Client: The target is a four-helix bundle protein from Lacipirellulaceae.

Target sequence: MASSHEDLEVWQLGIDLVDAVYDVCLSMPAAERFGLISQMQRASVSVPANIAEGCGRGSTKDLLRHLAISQGSLAELRTLLLIVQRRNFVAAEELEPVDALASRVGRLLVGLQRSLRKKLE

Starting minibinder: MLEGLTRRERREAERREEYEEKKRRLIDFLRDMIKEAEYLKEKGLISEEEFRERISRYSRFIRFLEA

In silico complex, binder last:
Amino acid sequence: MASSHEDLEVWQLGIDLVDAVYDVCLSMPAAERFGLISQMQRASVSVPANIAEGCGRGSTKDLLRHLAISQGSLAELRTLLLIVQRRNFVAAEELEPVDALASRVGRLLVGLQRSLRKKLE
Amino acid sequence: MLEGLTRRERREAERREEYEEKKRRLIDFLRDMIKEAEYLKEKGLISEEEFRERISRYSRFIRFLEA
Repeated sequence: MASSHEDLEVWQLGIDLVDAVYDVCLSMPAAERFGLISQMQRASVSVPANIAEGCGRGSTKDLLRHLAISQGSLAELRTLLLIVQRRNFVAAEELEPVDALASRVGRLLVGLQRSLRKKLE
Repeated sequence: MLEGLTRRERREAERREEYEEKKRRLIDFLRDMIKEAEYLKEKGLISEEEFRERISRYSRFIRFLEA
């Protein structure tokens, strides 16, 4: 039976976010392969990976700790996307779907975090 | 100030405004993450070392974005 993280909307959208980041990276200059491209891909994968890791640990405290890591990776990714936009490496219209996914994942992470914090009251 | 702008210049101004809005939202998100790190430290869920690393990282992102 699939683990509980596979049923979480935030994990599912995190996977979609990875796909969207990899797609955007195809439009970026090859010179960024070991620069921004590498950093964006690593940060994007870290988001759903840490959600899954937290869920696998089996405690609310461990899940909260890993969600904070996912949030940090998401913040890094969103910063890199702003750099990509500022440098005009990718058209703003092409970045819009990725930015929307990142924002939605961020909101879901905050919501899950708040729910878990209430459990520890 | 927007008077006399060409269509291209107007489009560029709109994109710059969109960029600034995304930046503001990201700074707010980072500030919330600092508050969360404080909460986790207060609850003993992260070490002092991990707390300092997270605060340092988020503060660097904010300084970069505000520069």

How does the binder sit?

Consultant: Every structure and binding effect discussed here is computed, not measured. The binder lays two helices against the bundle. In the first, Tyr19, Leu26, Phe29 and Met33 cover the target's surface from Arg86 to Gln71, while Lys22 and Glu36 form salt bridges with target Asp99 and Arg117. In the second, Glu50 pairs with target Arg65, and Tyr58, Phe61 and Phe64 rest on target Gly72, Glu76, Thr79 and Ile83.

Client: Take Tyr39→Glu + Glu49→Lys in the binder. Tyr39 lies against target Arg117, and Glu49 has no steady partner. What happens?

Consultant: Computed binding goes down, so the starting design remains the incumbent, the best so far. No reliable pose emerges, and the loss cannot be assigned to either substitution.

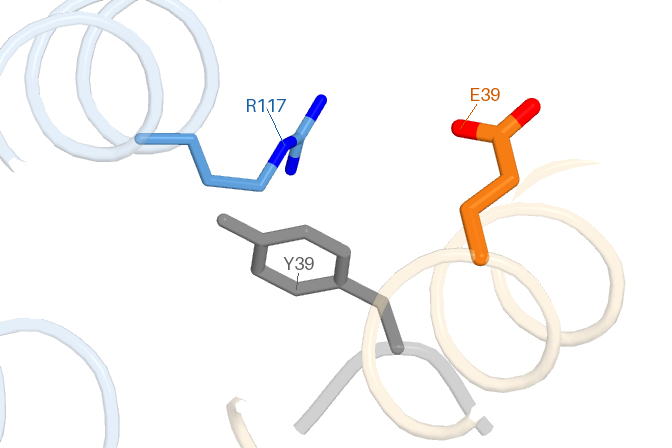
Tyr39→Glu beside target Arg117, with the old side chain gray, the new one orange and the target's residues blue. Throughout, dashed lines are the polar contacts of just the one model drawn; the description keeps to bonds found in a majority of the models.

Client: What about Tyr19→Phe? That tyrosine touches target Leu82, Gln85 and Arg86.

Consultant: It is predicted to impair binding, and the binder's placement becomes uncertain. Only a hydroxyl is removed. It may suit this partly polar patch, though no specific hydrogen bond accounts for the result.

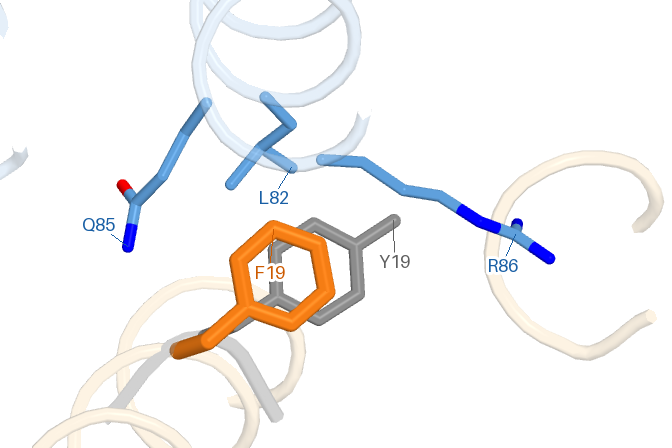
Tyr19→Phe with target Leu82, Gln85 and Arg86.

Client: And Leu30→Phe, where the first helix just grazes target Ala75?

Consultant: A predicted loss, without a trustworthy pose. A broad, rigid ring may be hard to accommodate so close to the target helix.

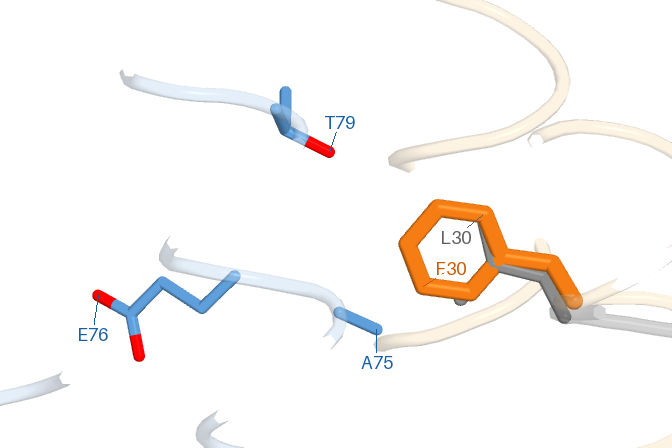
Leu30→Phe near target Ala75, Glu76 and Thr79.

Client: Leu26 sits against target Arg78, Thr79 and Leu82. How does Leu26→Val fare?

Consultant: Predicted affinity increases, and this design becomes the incumbent. Valine keeps target Arg78 and Leu82 but releases Thr79, while the binder's Leu65 now reaches both Thr79 and Leu82. The shorter side chain plausibly lets the second helix settle closer.

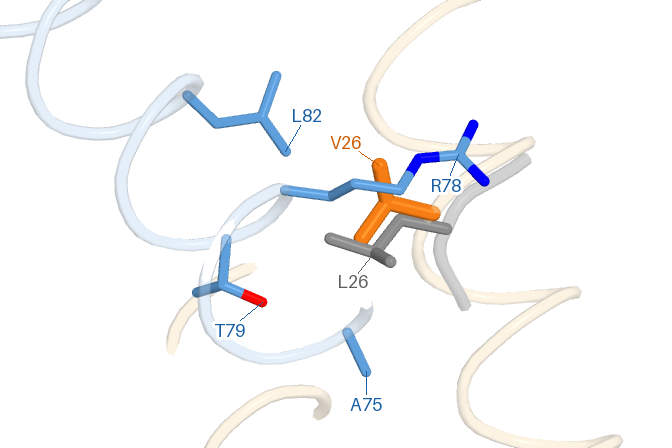
Leu26→Val among target Ala75, Arg78, Thr79 and Leu82.

Client: What of Phe29→Leu + Tyr39→Phe? Phe29 now covers target Leu74 and Ala75, and Tyr39 leans on target Arg117.

Consultant: The pair is predicted to destabilize the complex. Leu29 reaches only Ala75, while Phe39 retains Arg117. The binder's Val26 also loses target Arg78, and its Glu36 loses target Gln113. Thinner packing at position 29 is a reasonable suspect, but neither change is tested alone.

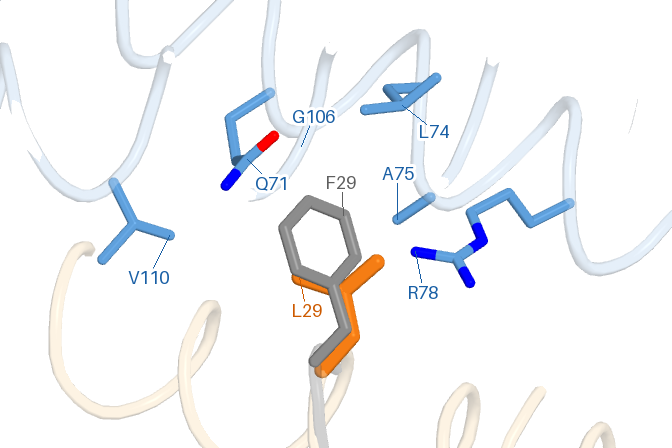
Phe29→Leu with target Gln71, Leu74, Ala75, Arg78, Gly106 and Val110.

Client: Glu36 hydrogen-bonds to target Gln113 and forms a salt bridge with target Arg117. What does Glu36→Asn do?

Consultant: Predicted affinity decreases. Asparagine manages a hydrogen bond to Arg117, but the salt bridge and the Gln113 contact disappear, as does a backbone hydrogen bond from binder Leu45 to target Arg65. A shorter, neutral group is probably a poorer partner for arginine.

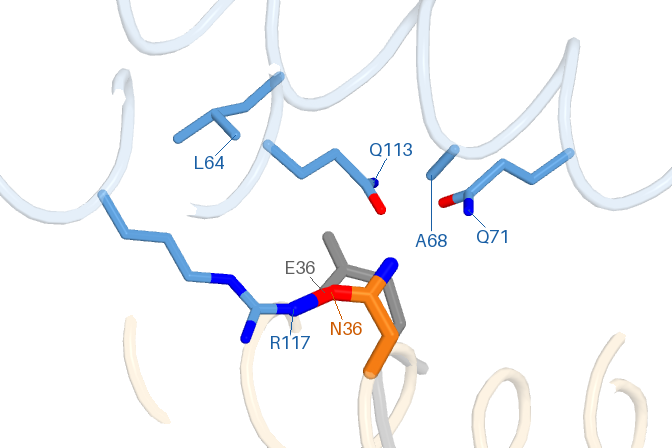
Glu36→Asn with target Leu64, Ala68, Gln71, Gln113 and Arg117.

Client: How about Leu30→Met? In the incumbent, the leucine only brushes target Ala75 and Thr79.

Consultant: That brings a large predicted gain and is carried forward. Methionine packs properly against Ala75, perhaps because a slender, flexible chain reaches where branched leucine and rigid phenylalanine fit poorly. Contacts shift elsewhere too: binder Lys23 meets target Leu82, Tyr39 hydrogen-bonds to target Glu121, and Leu45 trades target Lys61 and Arg65 for Leu120, although Glu36 loses its hydrogen bond to target Gln113.

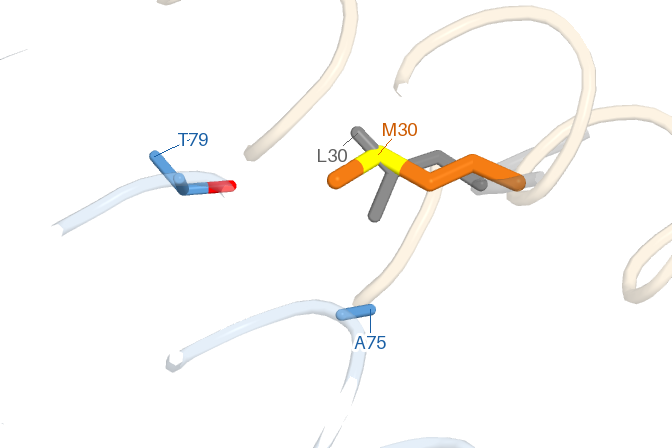
Leu30→Met beside target Ala75 and Thr79.

Client: Consider Tyr39→Glu + Arg54→Phe. Tyr39 contacts target Arg117 and Glu121, and Arg54, in the second helix, rests on target Ala68.

Consultant: Together they are predicted to improve binding, and both join the incumbent. Glu39 gives up Glu121 but stays against Arg117, whose charge it complements. Phe54 covers Ala68 and target Ile69, a nonpolar patch that should suit a ring. Binder Phe29 also picks up target Gln71 and Arg78. Glu39 appeared in an earlier losing pair, so neither substitution can take the credit alone.

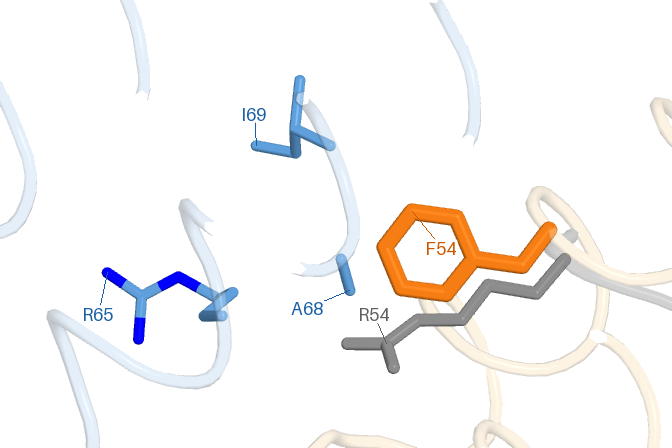
Arg54→Phe with target Arg65, Ala68 and Ile69.

Client: And Glu50→Asp + Tyr58→His? Glu50 has its salt bridge to target Arg65. Tyr58 lies over target Gly72 and Ala75 and hydrogen-bonds to the glycine's backbone.

Consultant: Computed binding goes down sharply, with no dependable pose. Both replacements are shorter and might fall short of their partners, but their effects cannot be separated.

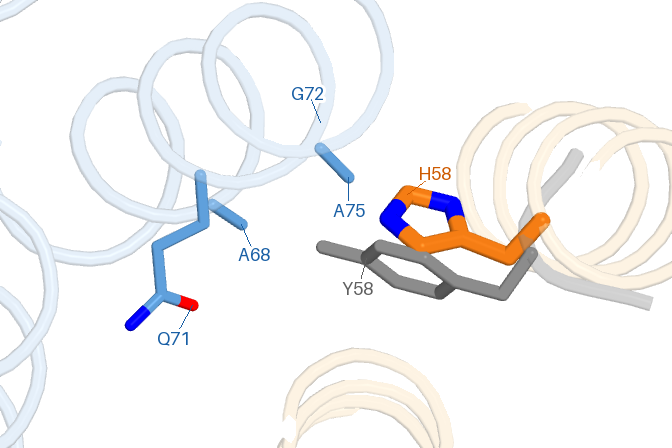
Tyr58→His with target Ala68, Gln71, Gly72 and Ala75.

Client: Glu36 now pairs with both Arg114 and Arg117 on the target. What does Glu36→Ile give?

Consultant: A predicted loss. Isoleucine packs against target Gln113 and Arg117 but can form neither salt bridge, and binder Phe29 exchanges target Gln71 and Arg78 for Gly106. Taken with the asparagine result, this suggests that the negative charge matters here.

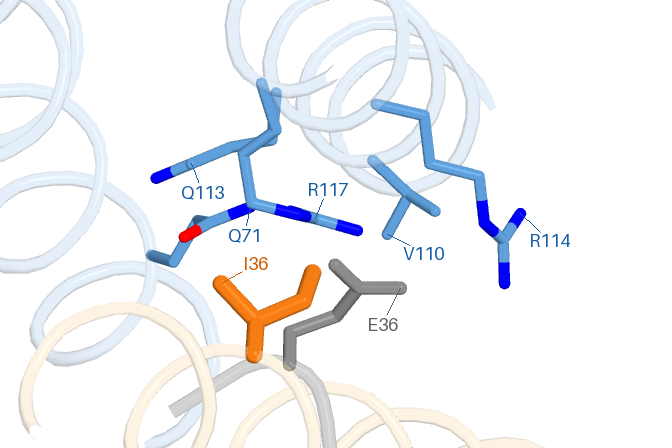
Glu36→Ile with target Gln71, Val110, Gln113, Arg114 and Arg117.

Client: What about Glu50→Met by itself? The glutamate both packs against target Arg65 and pairs with its charge.

Consultant: It is predicted to impair binding. Methionine keeps touching Arg65 and adds target Ile69, but the extra nonpolar contact apparently does not repay the lost salt bridge.

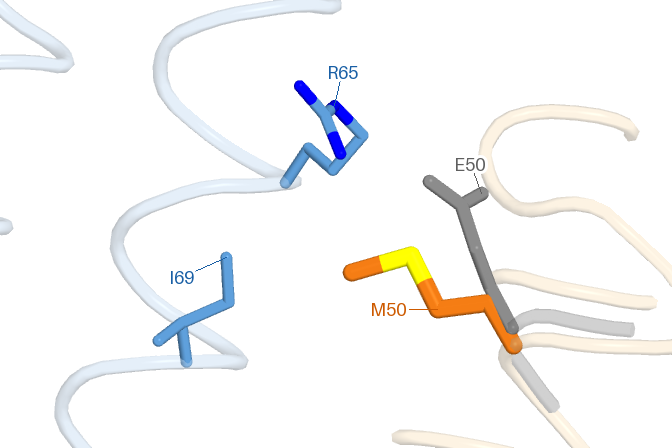
Glu50→Met beside target Arg65 and Ile69.

Client: Suppose we take Glu50→Tyr + Phe61→His. Glu50 holds target Arg65, and Phe61 spans target Ala75, Glu76 and Thr79.

Consultant: Predicted affinity decreases steeply, and the binder finds no convincing position. The design removes an acid and makes a packing ring smaller and more polar. Either or both could be responsible.

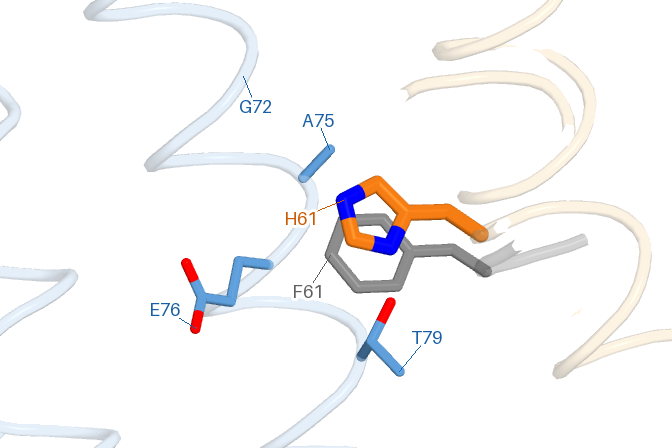
Phe61→His with target Gly72, Ala75, Glu76 and Thr79.

Client: How does Glu18→Arg + Val26→Tyr do? Glu18 sits near the like-charged target Glu96, and Val26 touches target Arg78 and Leu82.

Consultant: It is predicted to destabilize the complex severely, leaving the pose in doubt. Arginine ought to relieve the charge repulsion, so I suspect crowding by tyrosine at a site where valine outperforms leucine. The pair does not prove that.

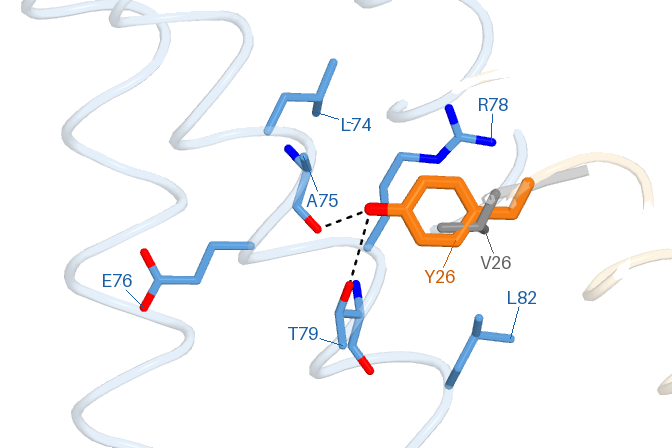
Val26→Tyr among target Leu74, Ala75, Glu76, Arg78, Thr79 and Leu82.

Client: And Leu45→Arg + Glu50→Ala? Leu45, in the loop between the binder's helices, contacts target Arg117 and Leu120, while Glu50 pairs with target Arg65.

Consultant: The predicted loss is large, and no pose can be trusted. Alanine cannot keep the salt bridge, and arginine would bring positive charge to an already basic region. Both may contribute.

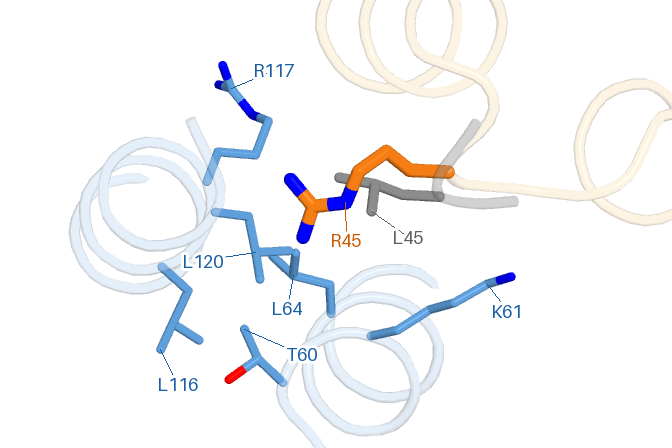
Leu45→Arg, laid onto the earlier design's pose, with target Thr60, Lys61, Leu64, Leu116, Arg117 and Leu120.

Client: What happens with Glu18→Asp + Ile46→Phe? Glu18 is close to target Glu96, and Ile46, in the loop, skims target Arg65.

Consultant: Computed binding goes down. Asp18 hydrogen-bonds to target Gln85, but Phe46 only grazes Arg65 and target Ala68. Meanwhile binder Phe29, Met33 and Phe54 lose target Arg78, Val110 and Ile69, respectively, though Phe29 gains target Gly106. Those scattered losses may outweigh the new bond.

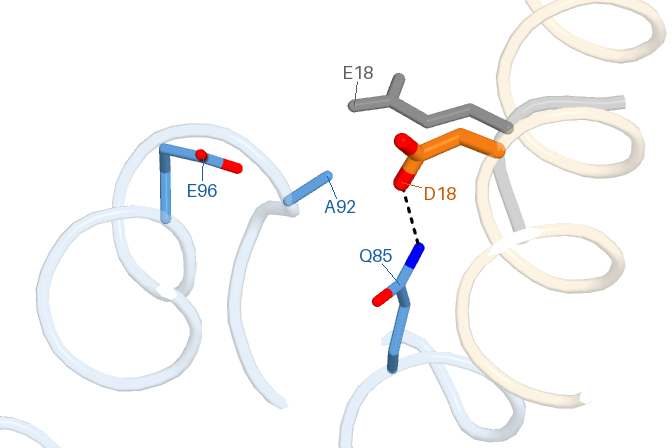
Glu18→Asp with target Gln85, Ala92 and Glu96.

Client: Leu40, in the first helix, packs against target Leu64 and Arg117. What about Leu40→Ala?

Consultant: It is predicted to impair binding greatly. Alanine loses Leu64 and scarcely reaches Arg117. Binder Phe29 also loses target Leu74, Lys43 loses Arg117, and Tyr58 loses its hydrogen bond to target Gly72. Leucine's bulk seems to support the fit well beyond its own contacts.

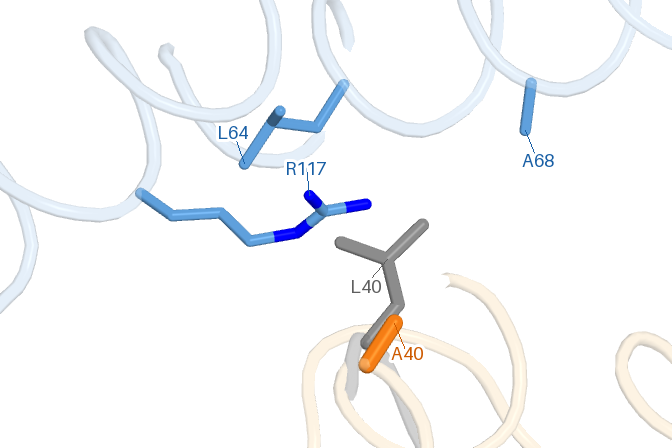
Leu40→Ala with target Leu64, Ala68 and Arg117.

Client: Take Leu45→Val + Ala67→Ser. Leu45 rests on target Arg117 and Leu120, and Ala67, at the binder's tail, has no steady contact.

Consultant: This is predicted to stabilize the complex and becomes the incumbent. Val45 lies instead against target Lys61, Leu64 and Arg65, where a compact nonpolar group can meet the leucine and the long stems of the basic residues. Ser67 makes no lasting contact, so valine is the likelier cause, though it is not tested alone.

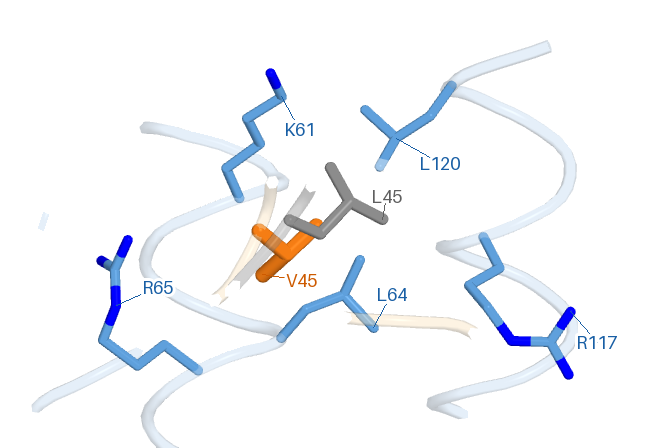
Leu45→Val with target Lys61, Leu64, Arg65, Arg117 and Leu120.

Client: And Asp32→Glu, at a first-helix position with no steady partner on the target?

Consultant: Predicted affinity is essentially unchanged, so the incumbent stays. The longer acid forms a salt bridge with target Arg114, but that contact brings no clear benefit, perhaps because water competes for both charges.

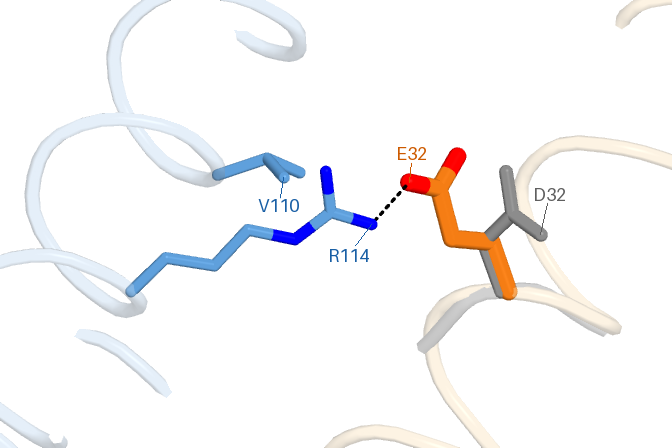
Asp32→Glu near target Val110 and Arg114.

Client: Which design is best overall?

Consultant: The one carrying Leu26→Val + Leu30→Met + Tyr39→Glu + Leu45→Val + Arg54→Phe + Ala67→Ser. Its predicted binding is far better than the start's, and its interface is modelled with confidence.

Final sequence: MLEGLTRRERREAERREEYEEKKRRVIDFMRDMIKEAEELKEKGVISEEEFREFISRYSRFIRFLES

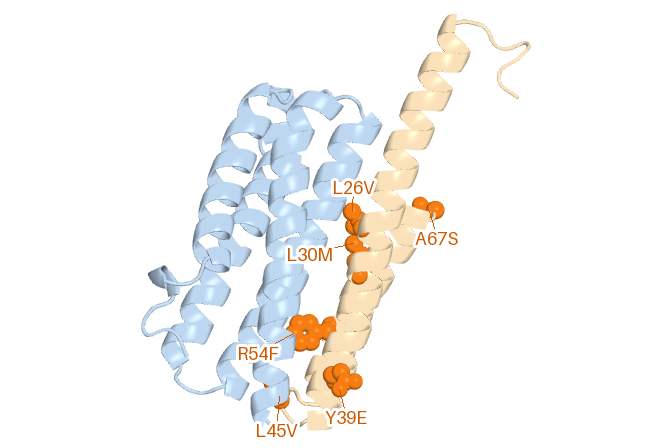
The final complex, with the target pale blue, the binder pale orange and the side chains that differ from the start as orange spheres.

Client: So what does this target want from a binder?

Consultant: The predictions favor carefully sized nonpolar side chains along the target's surface from Leu64 to Leu82. On the binder, that means compact Val26 against target Arg78 and Leu82, flexible Met30 on target Ala75, and Leu40 filling the space by target Leu64. Tyr19 is preferred with its hydroxyl. The rings of Phe29, Phe54, Tyr58 and Phe61, and Val45 in the loop, also carry the modelled interface, although their support comes from paired substitutions.

The predictions also favor glutamates at binder positions 36 and 50, facing target Arg117 and Arg65, and Glu39 adds another salt bridge to Arg117 in the final model. They argue against neutral replacements at 36 or 50, alanine at 40, phenylalanine at 30 and, less certainly, a large ring at 26 or a positive charge at 45. An added contact is not enough in itself: the favored designs fit the local space while keeping the central packing and the salt bridges to those two arginines.